User: What is the target?

Reply: It is an ABM domain-containing protein from Alphaproteobacteria, possibly just one domain of it. The site is a mostly helical surface mixing hydrophobic and polar side chains.

User: Here is the target: MYARIAEFQSTSKVNCDMIIAFFQNVMIPRNIKNGQLSCEVYRVSETTGFVISSFKNKADATKVMKIMADELNEVKGNTKIKLIEGERIFRIDQ

And the starting nanobody: QVQLVESGGGLVQAGGSLRLSCTASGRTDGLLLTAWFRQAPGKERDRVSAIDVGGDATWYHDSVKGRFTISRDNAKNTVYLQMNSLKPEDTAVYYCAALVKDEKRHPRLRFYWGQGTQVTVSS

Predicted starting complex, target first:
Amino acid sequence: MYARIAEFQSTSKVNCDMIIAFFQNVMIPRNIKNGQLSCEVYRVSETTGFVISSFKNKADATKVMKIMADELNEVKGNTKIKLIEGERIFRIDQ
Amino acid sequence: QVQLVESGGGLVQAGGSLRLSCTASGRTDGLLLTAWFRQAPGKERDRVSAIDVGGDATWYHDSVKGRFTISRDNAKNTVYLQMNSLKPEDTAVYYCAALVKDEKRHPRLRFYWGQGTQVTVSS
Repeated sequence: MYARIAEFQSTSKVNCDMIIAFFQNVMIPRNIKNGQLSCEVYRVSETTGFVISSFKNKADATKVMKIMADELNEVKGNTKIKLIEGERIFRIDQ
Repeated sequence: QVQLVESGGGLVQAGGSLRLSCTASGRTDGLLLTAWFRQAPGKERDRVSAIDVGGDATWYHDSVKGRFTISRDNAKNTVYLQMNSLKPEDTAVYYCAALVKDEKRHPRLRFYWGQGTQVTVSS
């Protein structure tokens, strides 16, 4: 199991809403069809949030990144994005 | 490059229904999604619902889930918002917005707005 966290910060509430709409309706549905296992979007403030994406392995995460790379670069025009990713080393459920 | 025209707003009693329409024209070949926003007096615009160009991915704000339905008619280049069980707190100007990929501009992702349509829900 492999995860990617994308932190995002937009310049305004409206731009943040637009970027979240793009994630929810365009990027995430396509990424799920191309091997992403799950995705969760979290709102932190009117202009900030983060996305947690999970994959079976790093290779699938890399494939999905290649698919969305150009779009992600265009989003950076009005939204700061910081990415971190890694292997799952522990899980516990209730 | 893209023009959006909303229609279907008006005055309705609480519990009533309205259907908003958003028709896109101009250079729509790069259209990726259409969204409805609303702005109540003294508030910022809030996203209400969204639909992708394929019609497969929809999203609703929790405050309208189960009451509002977004859909599209690709033959008419039109997106609809069916608003049922309307409440006074739904009173707002409703804006149609479209996200378009324009290869000739930077950033290539552009958001276009309609002029808005007033929805007023009375008690």

Reply: Numbering runs sequentially along each chain, not by an antibody scheme. Nothing here is measured: all structures and binding effects are model predictions.

User: What about L to F at position 33 in the binder's CDR1, with R to T at position 108 in CDR3? L33 packs on target A21, F22 and V26, while R108 makes a salt bridge and backbone hydrogen bond with target E74.

Reply: Predicted binding is reduced. No reliable pose emerges, and either swap could be responsible.

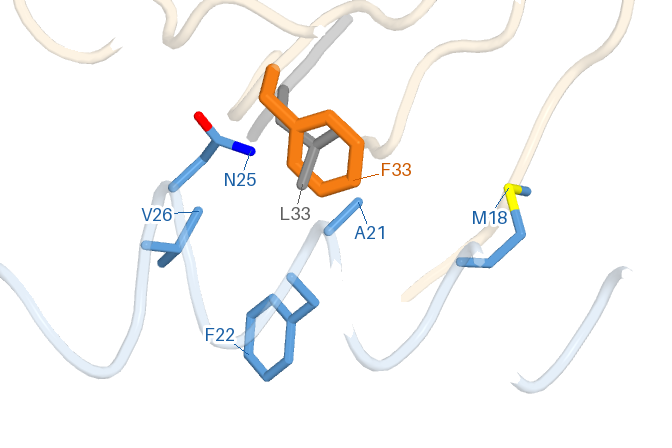
L to F at position 33 near target A21, F22 and V26, with the old side chain gray, the new orange and target residues blue. Dashes in these pictures mark polar contacts in a single prediction; the text goes by what most predictions agree on, which may be fewer bonds.

User: And F to M at position 111 in CDR3, which rests on target M18?

Reply: Predicted binding is essentially unchanged, so F111 stays. Methionine reaches target V14 and M18, suggesting another sizeable hydrophobic group can serve.

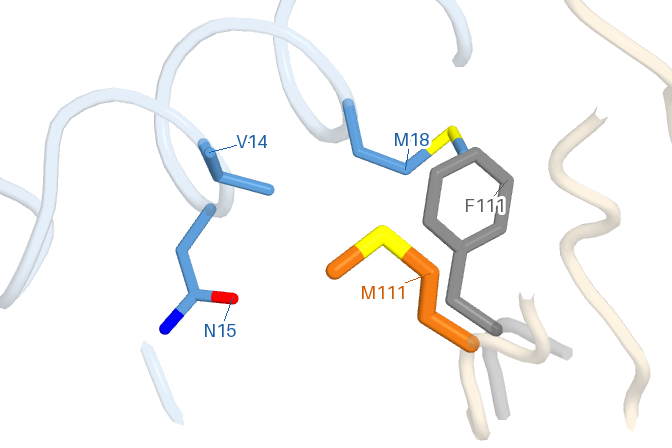
F to M at position 111, near target V14 and M18.

User: What about L to I at position 33, against target A21, F22 and V26?

Reply: It is strongly disfavored by the calculation, with no dependable pose. Isoleucine matches leucine in size but branches nearer the backbone, so shape probably matters here.

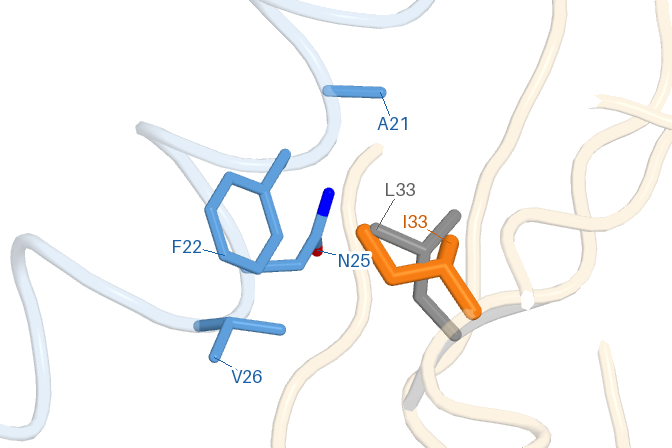
L to I at position 33, near target A21, F22 and V26.

User: And A to K at position 50 in CDR2, which just grazes target N25?

Reply: Predicted affinity decreases sharply. The model cannot place the binder confidently, perhaps because a long, charged side chain lacks room.

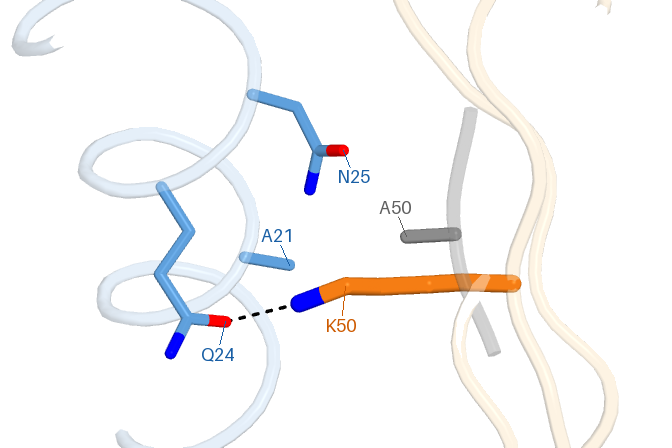
A to K at position 50, near target Q24 and N25.

User: What about D to Y at position 56 in CDR2, with L to I at position 99 in CDR3? D56 has no stable contact, and L99 touches target F22.

Reply: This variant comes out ahead in the prediction and becomes the best design so far. I99 covers target M18 and F22, and binder W113 also reaches M18, while binder L33 trades target V26 for N25. Y56 has no consistent contact here. Extra hydrophobic packing may explain the gain, but neither swap is isolated.

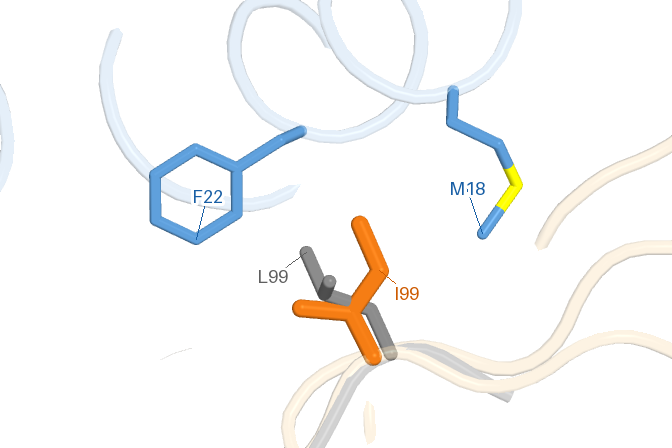
L to I at position 99, near target M18 and F22.

User: And D to F at position 52 in CDR2, which lies against target N25?

Reply: Predicted binding is greatly reduced, and the pose becomes uncertain. A bulky ring may fit poorly beside that polar residue.

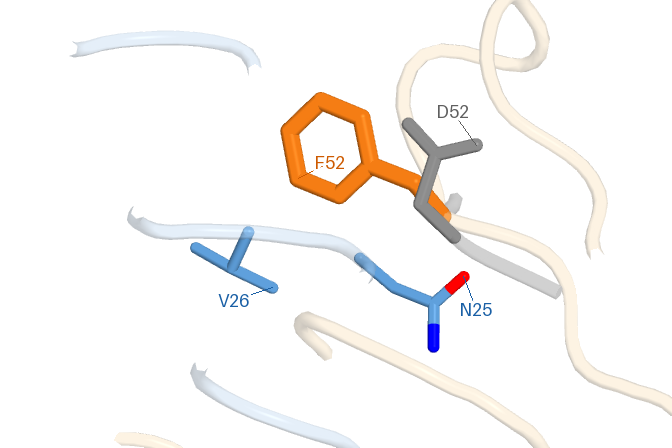
D to F at position 52, near target N25 and V26.

User: What about L to Y at position 32 in CDR1, with D to N at position 52? The old residues touch target F22 and N25, respectively.

Reply: Predicted affinity increases, and both swaps carry forward. Y32 packs on target F22 and V26, and binder L33 shifts from target N25 to those same residues. N52 hydrogen-bonds to the backbone of target N25, plausibly because its amide can donate a bond that aspartate cannot. Either swap may contribute.

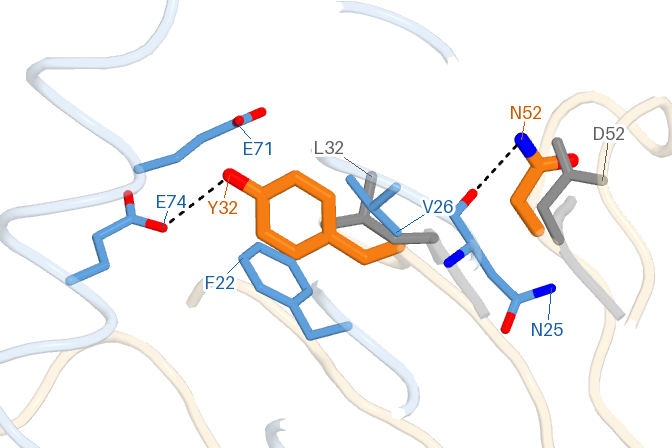
L to Y at position 32 and D to N at position 52, near target F22, N25 and V26.

User: And G to E at position 54 in CDR2, which has no lasting target contact?

Reply: The swap is predicted to be neutral and is not kept. Glutamate finds no steady partner either.

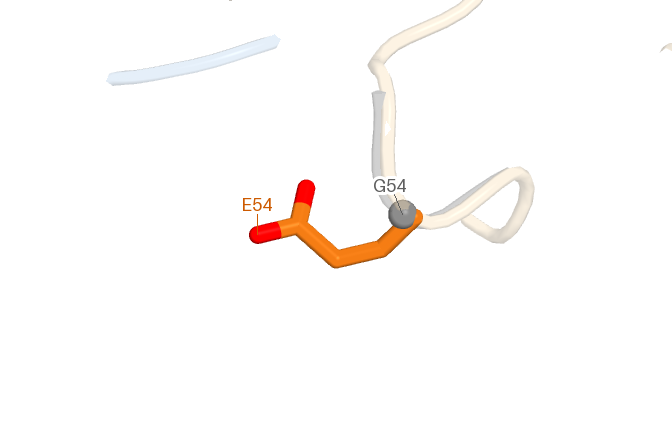
G to E at position 54, with no target residue close enough to draw.

User: What about Y to H at position 56, with F to D at position 111? In the best design so far, Y56 touches target K33, and F111 touches target N15, M18, I19 and N78.

Reply: The pair falls far behind in the prediction. H56 loses target K33, and D111 only brushes target M18. Putting a charge against hydrophobic surface is a likely cost, though the loss at position 56 may matter too.

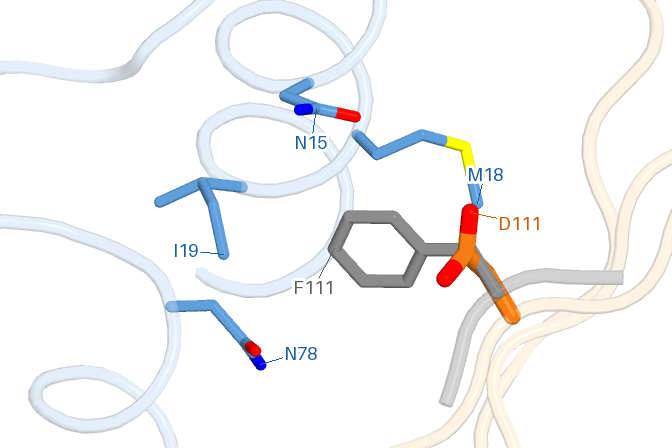
F to D at position 111, near target N15, M18, I19 and N78.

User: And N to W at position 52, where asparagine bonds to the backbone of target N25?

Reply: It is predicted to be strongly deleterious. Tryptophan touches target N25 and V26 but lacks that bond, and binder L33 loses target F22 and V26. The ring seems to disturb neighboring packing.

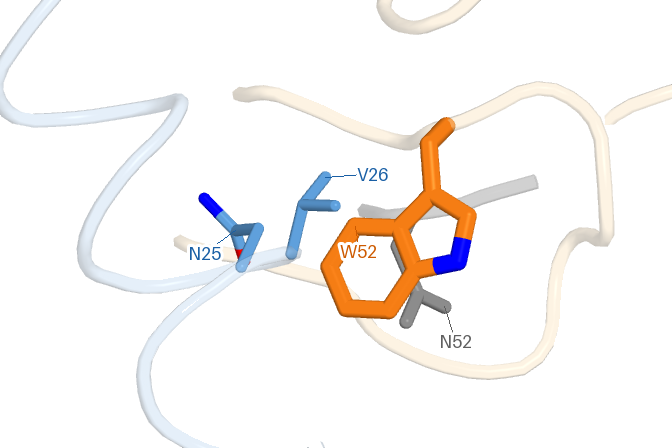
N to W at position 52, near target N25 and V26.

User: What about N to Y at position 52, replacing that same partner of target N25?

Reply: Predicted affinity again decreases steeply. Tyrosine also touches target N25 and V26 without the bond, and binder L33 loses target F22. Together, the F, W and Y results suggest this position needs something small and polar.

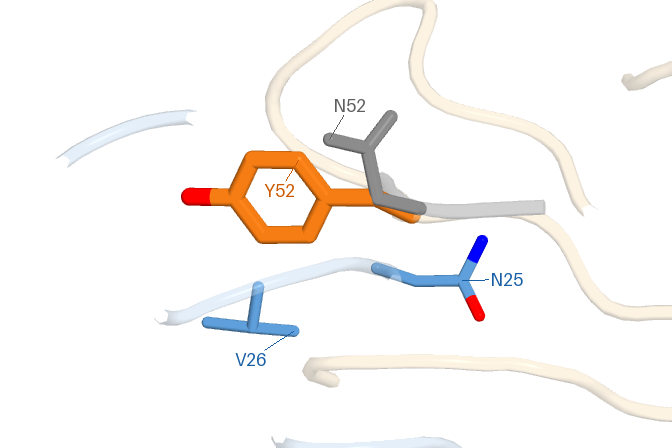
N to Y at position 52, near target N25 and V26.

User: And Y to W at position 56, with L to R at position 109 in CDR3? Y56 touches target K33. L109 packs on target F22, E74 and V75, with a backbone hydrogen bond to N78.

Reply: The calculation heavily disfavors this variant. W56 keeps target K33 and adds P29, while R109 keeps target F22 and E74 but loses V75 and N78. Arginine may suit this partly hydrophobic spot poorly despite the nearby acid, although neither swap is tried alone.

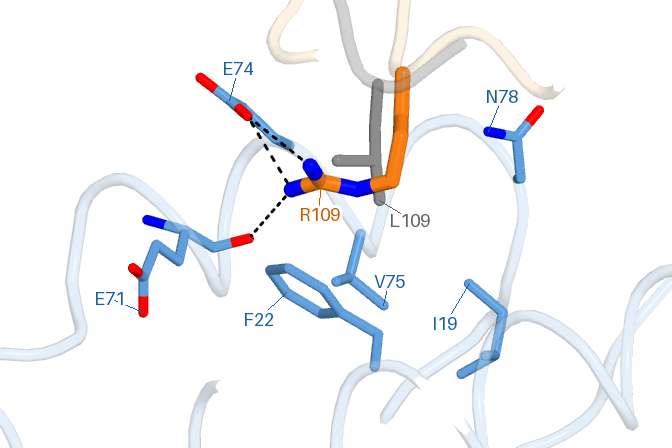
L to R at position 109, near target F22, E74, V75 and N78.

User: What about P to K at position 107 in CDR3, which sits on target G77 and N78?

Reply: Predicted binding is improved, making this the best design so far. Lysine itself only skims target N73, E74 and G77. However, binder Y32 gains target E71 and E74, and binder H106 hydrogen-bonds to target D70. The benefit looks indirect: removing proline may let the loop resettle, and positive charge may suit this acidic stretch.

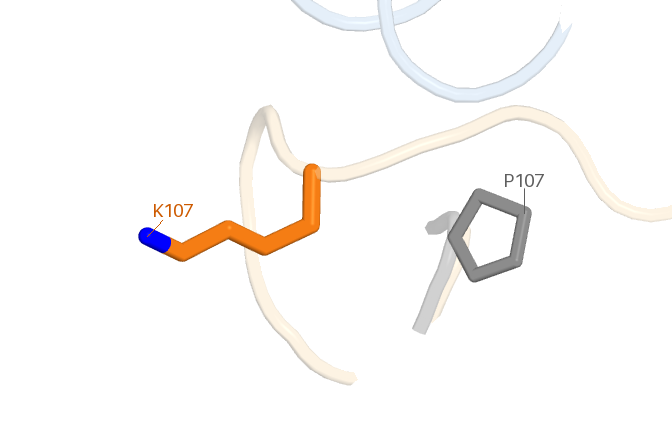
P to K at position 107, with the old binder laid onto the new pose and no target residue close enough to draw.

User: And Y to F at position 32, with K to G at position 107? Y32 touches target F22, V26, E71 and E74, hydrogen-bonding to E74. K107 makes only glancing contact.

Reply: This variant comes out behind in the prediction. F32 retains only target F22 and V26, G107 remains marginal, and binder H106 loses its bonds to target D70 and E74. The missing hydroxyl, a floppier loop or both could be responsible.

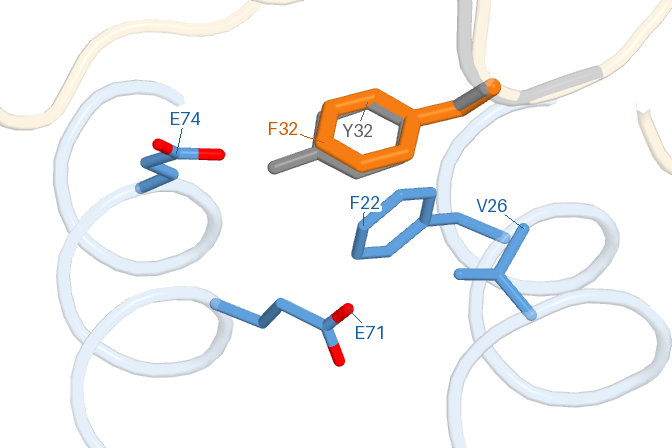
Y to F at position 32, near target F22, V26, E71 and E74.

User: What about L to G at position 33, with W to V at position 59 in CDR2? L33 packs on target A21, F22 and V26, and W59 on target Q24.

Reply: Predicted binding is much reduced. G33 has no stable contact, while V59 touches target Q24 and N25. Binder Y32 loses target E71, and binder H106 loses target D70. Emptying position 33 is a plausible cause, but V59 may share the cost.

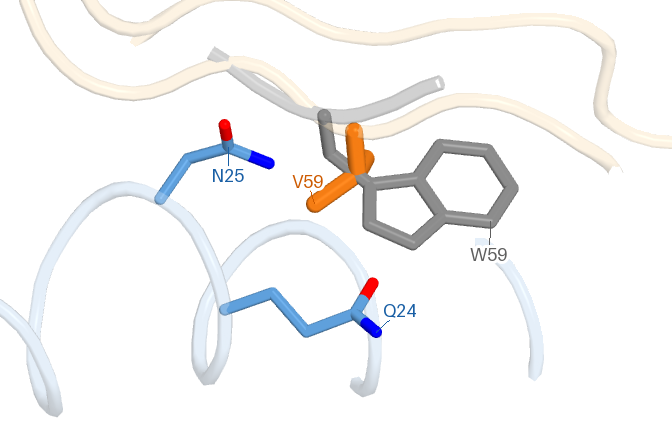
W to V at position 59, near target Q24 and N25.

User: And R to Q at position 108, which now touches only target G77?

Reply: The calculation finds little difference, so R108 stays. Glutamine keeps that contact. With the starting salt bridge already gone, the charge appears dispensable.

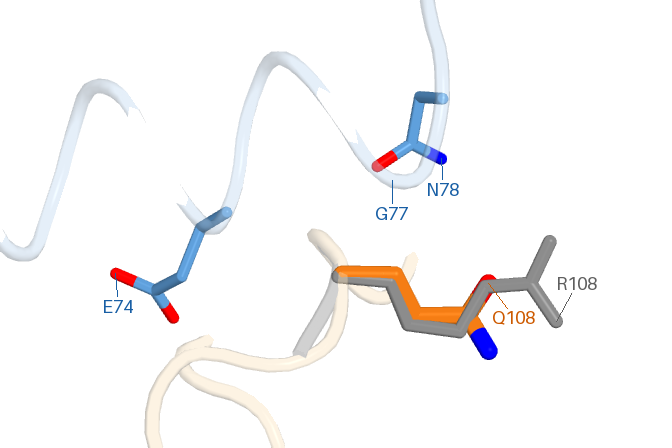
R to Q at position 108, near target E74, G77 and N78.

User: Which design is best overall?

Reply: The one carrying Y32, N52, Y56, I99 and K107, which comes out far ahead of the start with a confidently predicted interface: QVQLVESGGGLVQAGGSLRLSCTASGRTDGLYLTAWFRQAPGKERDRVSAINVGGYATWYHDSVKGRFTISRDNAKNTVYLQMNSLKPEDTAVYYCAAIVKDEKRHKRLRFYWGQGTQVTVSS

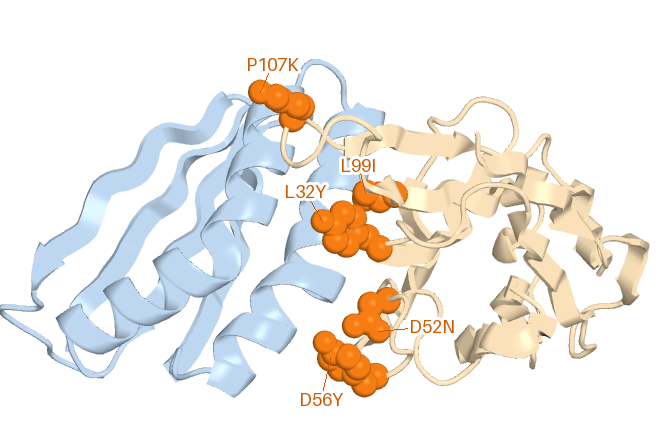
The final complex, target pale blue and binder pale orange, with side chains that differ from the start as orange spheres.

User: What does this target want from a binder?

Reply: The predictions favor hydrophobic cover over target M18, F22 and V26, supplied by binder Y32, L33, I99, L109 and F or M at position 111. They also favor polar partners at the edges: binder N52 for the backbone of target N25, and binder Y32 and H106 for the acidic stretch around target D70 and E74, with lysine preferred to proline at binder position 107. Binder Y56 adds contact with target K33. Framework contacts, including binder D46 with target K13 and binder R47 with target Q24, persist but are never varied.

On the binder, the predictions disfavor aromatic rings at position 52, lysine at 50 and isoleucine at 33. Less certainly, because the swaps come in pairs, they disfavor F or G at 33, phenylalanine at 32 and charges at 109 or 111.